# Antibody Fv variants against RutC family protein UK114

The target was UK114, a small protein of the RutC family. Its site was a mostly helical surface, where lysines and a glutamate lay among aliphatic, aromatic and small polar side chains.

Target sequence: MAQLERKIIETSKNTPPPPFLSQAVSFNNMLFLSGSLGISKDTNKLVEGGAASEATQAIENIKNILEAGNSNLSQVLKTTIYLKDIKDYTAVNEVYFKYFNKDPPARTAFQVAVLPMNASVEIEVIAAVGNVVTSHAKL

The binder was an antibody Fv of 226 residues, numbered here sequentially along each chain rather than by an antibody scheme.

Starting heavy (VH) and light (VL) sequences: VH: QVQLVQSGAEVKKPGASVKVSCKAFGYTFTDYFLHWVRQAPGQGLEWVGWIFPENGITNYAQKFQGRVTMTRDTSISTAYMELSRLRSDDTAVYYCARLAVEKGAKHIWGQGTMVTVSS VL: DIQMTQSPSSVSASVGDRVTIACRASESVIALLNWYQQRPGKAPQLLIYAADDLESGVPSRFSGSGSGTDFTLTINSLQPEDFATYYCQQDFEYPWTFGGGTKLEIK

In silico complex, binder last:
Amino acid sequence: MAQLERKIIETSKNTPPPPFLSQAVSFNNMLFLSGSLGISKDTNKLVEGGAASEATQAIENIKNILEAGNSNLSQVLKTTIYLKDIKDYTAVNEVYFKYFNKDPPARTAFQVAVLPMNASVEIEVIAAVGNVVTSHAKL
Amino acid sequence: QVQLVQSGAEVKKPGASVKVSCKAFGYTFTDYFLHWVRQAPGQGLEWVGWIFPENGITNYAQKFQGRVTMTRDTSISTAYMELSRLRSDDTAVYYCARLAVEKGAKHIWGQGTMVTVSS
Amino acid sequence: DIQMTQSPSSVSASVGDRVTIACRASESVIALLNWYQQRPGKAPQLLIYAADDLESGVPSRFSGSGSGTDFTLTINSLQPEDFATYYCQQDFEYPWTFGGGTKLEIK
């Protein structure tokens, strides 16, 4: 009987997670990341500069977790973007496109009431693990 | 100093193509979307599309899809807009612009390039 | 496409007057609306972004308001250098679209 592995993923390139969550969990060649804030490893605080600066740092944090989970940005399947203020939608999209600009993942984005640390943006990712080939479905 | 400098005025016949250049100075060309906006004489502004210079990916207004091609040469920090199968209602001033929407980023417009299409 | 409608198409006013210009979007743009000033023979210049935020270096006599579909640019105490055409523009959704413009003529 084959044994399936639920793997806890952690990287020291990011701030340590609180005790009630993991940075990511992989199972069945899927990688599920906790939502990422624009927290600098160096300061353990949100980066300055507002939603665009926070989005940049959040995606860099996501890249570190993806690497630790044997994945990368091109293998992201789904993103969810939580905004403190919908007025930041276009600015965050411009940052987002700098990272997700070829065959982009499925996506949801919306405004929320409050984010942890009173952040301007949080980004959640689901990715594929391993060696992945991207193809386009035929009509 | 940060600026966008465009190529000179063009006169074309219907059915021809035009290629307008836009050279960036004083900022990292590959970091920002570059937009093209046109304005017919005595008329308002019309967005044509953008290019992201780092990877060359484009987004065109549907009205121009199939007639416009936006390219760039990152080694000389220059973007290009080519419009084919010209007709008289393509007569306009064509602007390139960095229209950043991030807090603190400034908009920067080229001086405009007049393209006249006449028989 | 989101269509932007400006009114009035032109206005004539005196130095010191208060002028208001309206802009209406065919569907909600939330607050992602910009205002530009264009002087004759020049490229547009950004005045207001995100409906009510003043661009750096723009005089405080300019202000913006509104959300959803209805927006207003206000010029308090009109100055001679304010002779120009004003455009609203939404940057919520591609294609980005502009209003038809409002030409401000100073008596």

All structures and binding effects described here were predicted by a model, and experiments might show something different. Each trial made one mutation in the baseline, meaning the best design up to that point, and was judged against it.

## Around the target's lysines

Trial 1 made light A31L in CDR-L1, where the alanine had rested against target K87. The result was a better predicted binder and became the baseline. Leucine touched the same lysine. Because a lysine carries a long hydrocarbon stem below its charged tip, the larger nonpolar side chain probably covered that stem more fully.

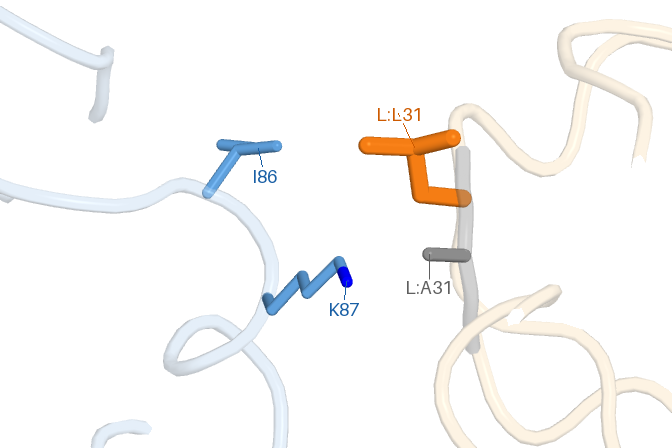
Light A31L is shown beside target I86 and K87, with the old side chain in gray, the new one in orange and the target's residues in blue. The close-ups each come from a single predicted structure, whose polar contacts are dashed; a bond that most other predictions lack is treated as absent in the text.

In trial 2, heavy F52Y added a hydroxyl to a CDR-H2 ring that lay against target K98. Predicted binding was about the same, and phenylalanine stayed. Tyrosine also leaned on K98, which suggested that the ring made the contact and the hydroxyl added little.

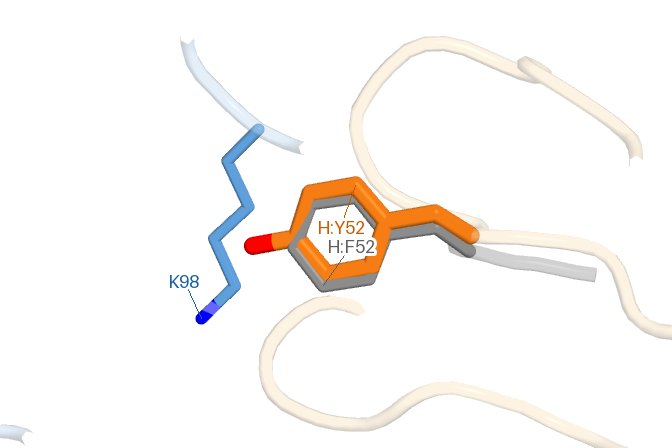
Heavy F52Y is shown with target K98.

Trial 3 introduced heavy E102M in CDR-H3, replacing a glutamate that touched target A52. This variant was neither a better nor a poorer predicted binder, and it was set aside. Methionine kept the contact with A52, so the negative charge seemed dispensable in this baseline.

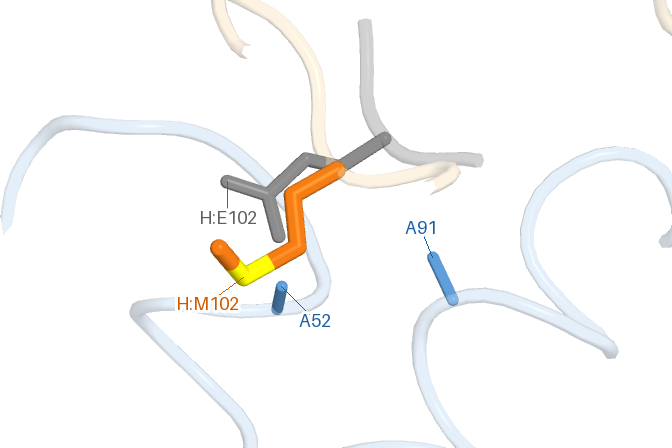
Heavy E102M is shown near target A52 and A91.

## The light chain at target I86 to Y89

Light A50Y, in trial 4, put a large ring in CDR-L2 where an alanine had sat against target K87. It gave a far poorer predicted binder, and alanine was retained. The complex could not be modelled reliably, leaving no new contacts to interpret. One plausible cause was that a space suited to a methyl group could not hold a tyrosine.

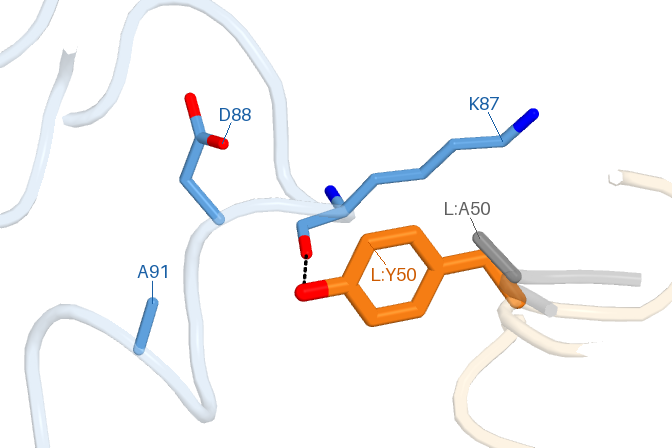
Light A50Y is shown with target K87, D88 and A91.

Trial 5 tested light L32Y in CDR-L1, at a leucine that contacted target K87 and Y89. The variant was a far poorer predicted binder and was dropped. Its placement on the target was uncertain, so any explanation was tentative. The longer, flat ring may have failed to fit where the branched leucine had settled.

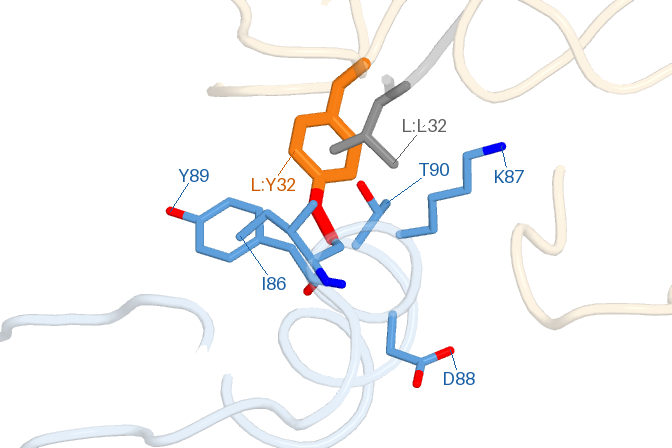
Light L32Y is shown alongside target I86, K87, D88, Y89 and T90.

In trial 6, light I30Y replaced a CDR-L1 isoleucine that lay against target I86. A better predicted binder resulted, and the mutation joined light A31L in the baseline. Tyrosine had the same partner, and its ring probably offered I86 a broader nonpolar face. The same amino acid had thus fared very differently at light positions 30 and 32 of one loop.

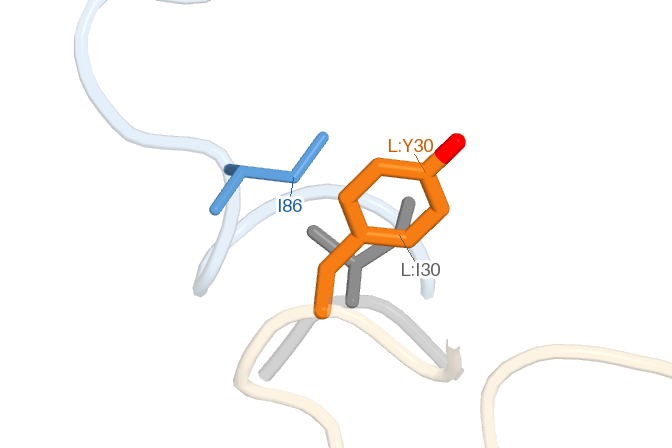
Light I30Y is shown next to target I86.

## The heavy chain along target T90 to K98

Trial 7 made heavy F52R, exchanging the ring on target K98 for a flexible, positively charged side chain. This was a far poorer predicted binder, and the baseline stood. Arginine still touched K98 and formed a hydrogen bond to the backbone of target F97, but heavy F33 lost a contact it had with K98 in the baseline. Removing an aromatic face and placing a positive charge beside a lysine likely cost more than the hydrogen bond returned.

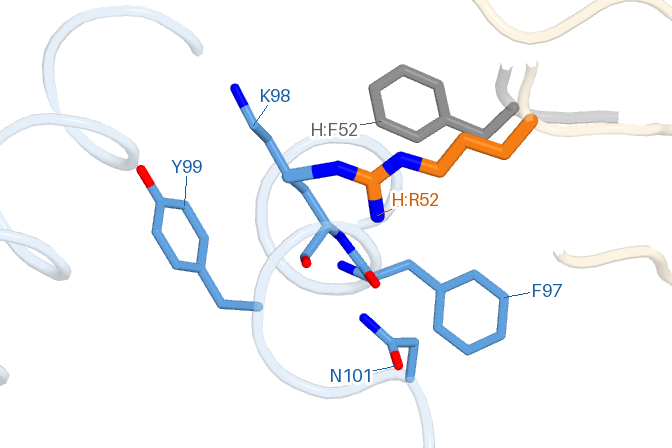
Heavy F52R is shown with target F97, K98, Y99 and N101.

Heavy V101H followed in trial 8, at a CDR-H3 valine nestled against target T90, A91 and E94. The two designs were comparable predicted binders, so valine remained. Histidine preserved those contacts and added a hydrogen bond to E94. Polar groups must give up water to bond with each other, which may have cancelled the benefit.

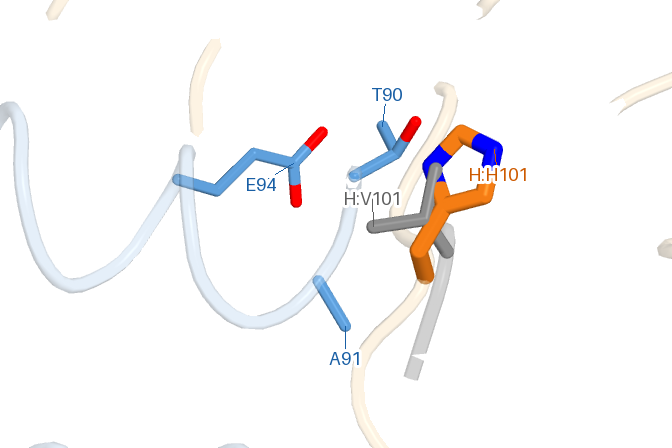
Heavy V101H is shown against target T90, A91 and E94.

Trial 9 placed heavy L99Y in CDR-H3, where the leucine had only grazed target E94. The mutation made a poorer predicted binder and was not kept. Tyrosine pressed against target T90 and E94, while heavy V101 lost its contact with T90 and heavy E102 lost its contact with target A52. The ring appeared to gain its place by displacing other parts of its own loop.

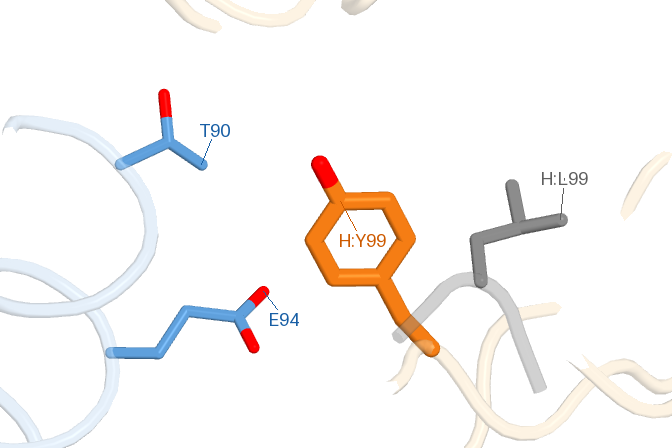
Heavy L99Y is shown with target T90 and E94.

Trial 10 repeated heavy F52Y at the phenylalanine on target K98, now in a baseline that carried light I30Y. Once more the predicted binding hardly moved, and phenylalanine was retained. Tyrosine met K98 as before, consistent with either neutral aromatic ring serving this position.

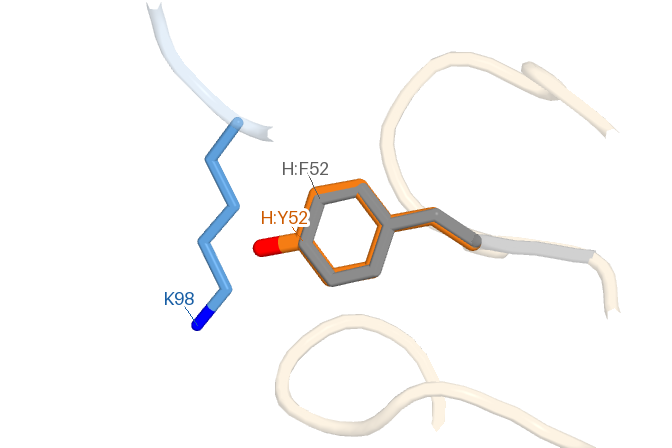
Heavy F52Y is shown beside target K98.

## Both chains across target T90 to N101

In trial 11, light D91Y changed a CDR-L3 aspartate whose backbone was hydrogen-bonded to target T90. The variant was a better predicted binder and became the baseline. Tyrosine kept the backbone bond and also laid its side chain against T90, although heavy F33 lost its contact with target K98. The gain probably came from the added packing, and perhaps from removing a charge near the interface. A backbone bond can survive a change of side chain, leaving that side chain free to contribute separately.

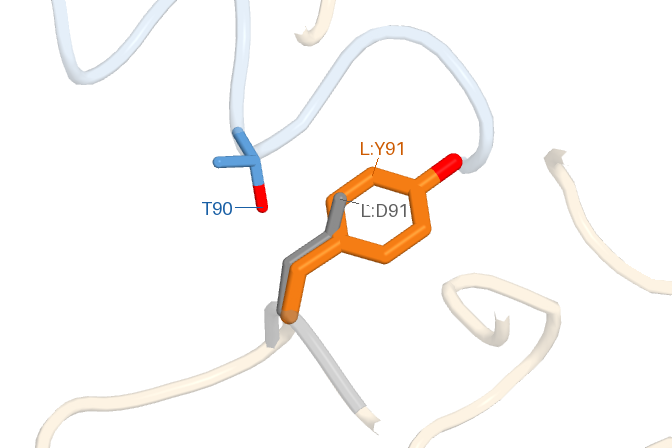
Light D91Y is shown with target T90.

Trial 12 made heavy I57P in CDR-H2, where isoleucine touched target F97 and the target loop residue N101. It produced a similar predicted binder and was not adopted. Proline stayed against F97 but no longer reached N101, suggesting that the loop contact mattered little.

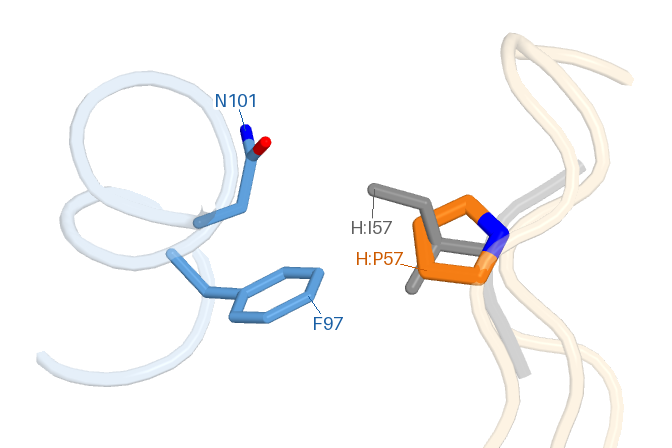
Heavy I57P is shown near target F97 and N101.

Heavy F33Y, in trial 13, altered a CDR-H1 ring that rested on target E94 and F97. Predicted binding was essentially unchanged, and the baseline kept phenylalanine. Tyrosine touched E94 and hydrogen-bonded to its backbone, but the F97 contact was gone. This looked like an even exchange of aromatic packing for a polar bond.

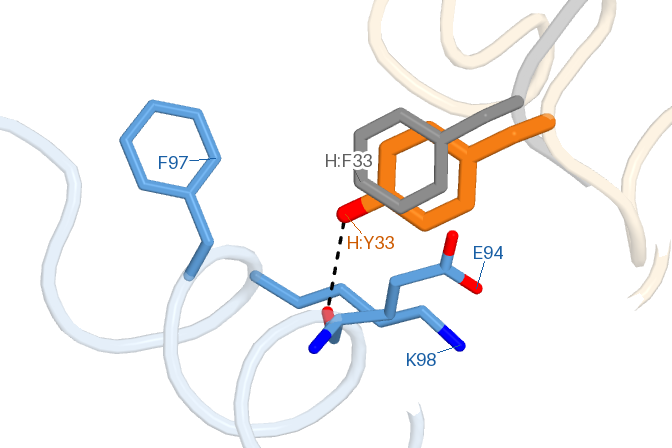
Heavy F33Y is shown with target E94, F97 and K98.

Trial 14 introduced heavy V101W at the valine lying on target T90, A91 and E94. The outcome was a poorer predicted binder, so valine stayed. Tryptophan touched the same residues and formed a hydrogen bond to E94, just as histidine had, so the contacts alone did not explain the difference. Its greater bulk may have strained the fit between CDR-H3 and the helix.

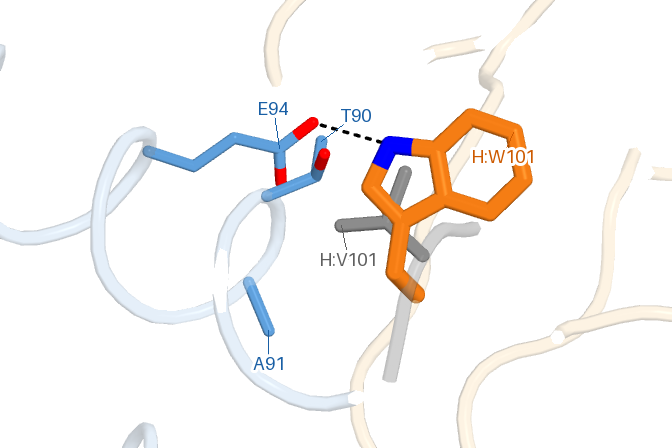
Heavy V101W is shown against target T90, A91 and E94.

## Side chains facing target K87 and K98

In trial 15, light L31D put an aspartate in place of the leucine from trial 1, which by then contacted both target I86 and K87. This made a poorer predicted binder, and leucine was kept. Aspartate touched K87 without forming a salt bridge, lost I86 and sat near the like charge of target D85. Elsewhere, the backbone of heavy D31 gained a hydrogen bond to target K98. Repulsion and reduced nonpolar cover likely outweighed that bond, in keeping with leucine's earlier advantage over alanine.

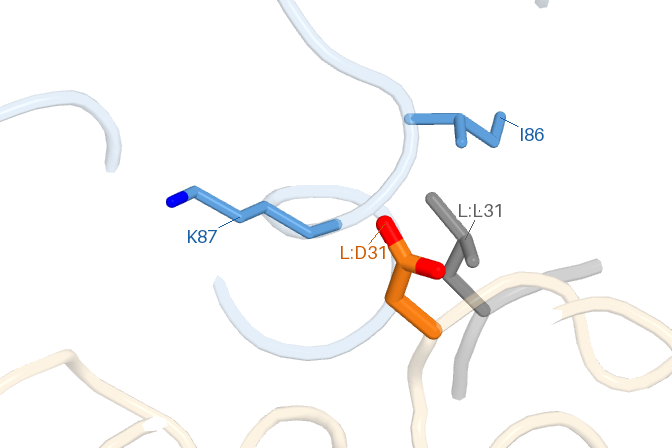
Light L31D is shown beside target I86 and K87.

Trial 16 tested heavy D31T in CDR-H1, where the baseline's aspartate made only marginal contact with target K98. The variant was no better or poorer as a predicted binder, and aspartate remained. Threonine likewise scarcely reached K98, so this side chain was probably too peripheral to matter much.

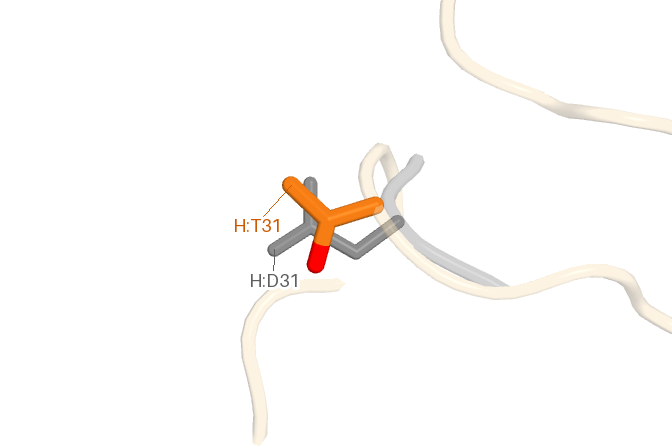
Heavy D31T is shown with no target residue close enough to be drawn.

Light D53E, in trial 17, lengthened a CDR-L2 aspartate that formed a salt bridge with target K87. Predicted binding stayed about level, and the mutation was not carried forward. Glutamate made the same salt bridge, presumably because the flexible lysine could meet an acid of either length.

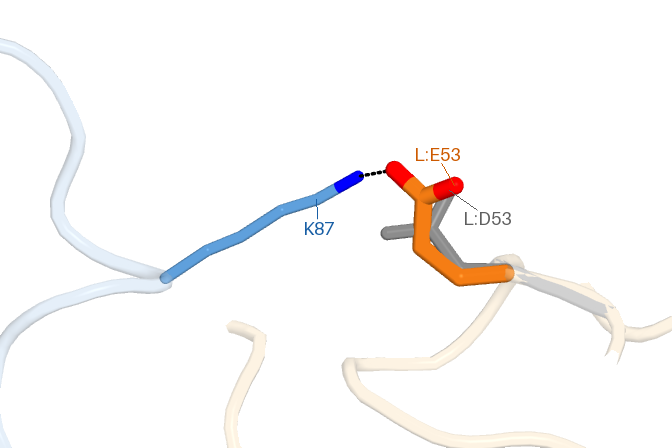
Light D53E is shown with target K87.

## The whole interface

The best design overall carried light A31L, I30Y and D91Y with an unchanged heavy chain. It was a far better predicted binder than the starting design, and its interface was modelled with confidence.

Final sequences: VH: QVQLVQSGAEVKKPGASVKVSCKAFGYTFTDYFLHWVRQAPGQGLEWVGWIFPENGITNYAQKFQGRVTMTRDTSISTAYMELSRLRSDDTAVYYCARLAVEKGAKHIWGQGTMVTVSS VL: DIQMTQSPSSVSASVGDRVTIACRASESVYLLLNWYQQRPGKAPQLLIYAADDLESGVPSRFSGSGSGTDFTLTINSLQPEDFATYYCQQYFEYPWTFGGGTKLEIK

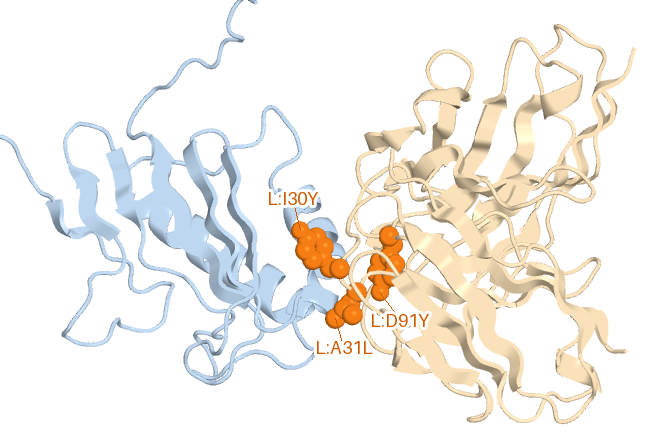
The whole final complex is shown with the target in pale blue, the binder in pale orange and the side chains that differ from the start as orange spheres.

The predictions favored fuller nonpolar cover of the target between I86 and T90, supplied by the light chain. That meant tyrosine at light 30 against target I86, leucine at light 31 across target I86 and K87, and tyrosine at light 91 on target T90 with its backbone hydrogen bond intact. Around these, they favored keeping a small residue at light 50 and leucine at light 32, which shared target Y89 with light F92. Light D52 and D53 paired with the charge of target K87, and either acid served at light 53.

On the heavy chain, the predictions favored a neutral aromatic ring at position 52 against target K98, and a side chain of modest size at position 101, valine or histidine, over target T90, A91 and E94. Heavy F33, W50 and I57 gathered around target F97. Tyrosine was tolerated at heavy 33 and proline at heavy 57, while heavy W50, like light D52 and F92, was never varied.

The changes to avoid, according to the predictions, were above all tyrosine at light 32 or 50 and arginine at heavy 52, followed by tyrosine at heavy 99, tryptophan at heavy 101 and aspartate at light 31. No variant that added a hydrogen bond was a better predicted binder. The computed gains came where a larger side chain lay against a target residue that its position already reached.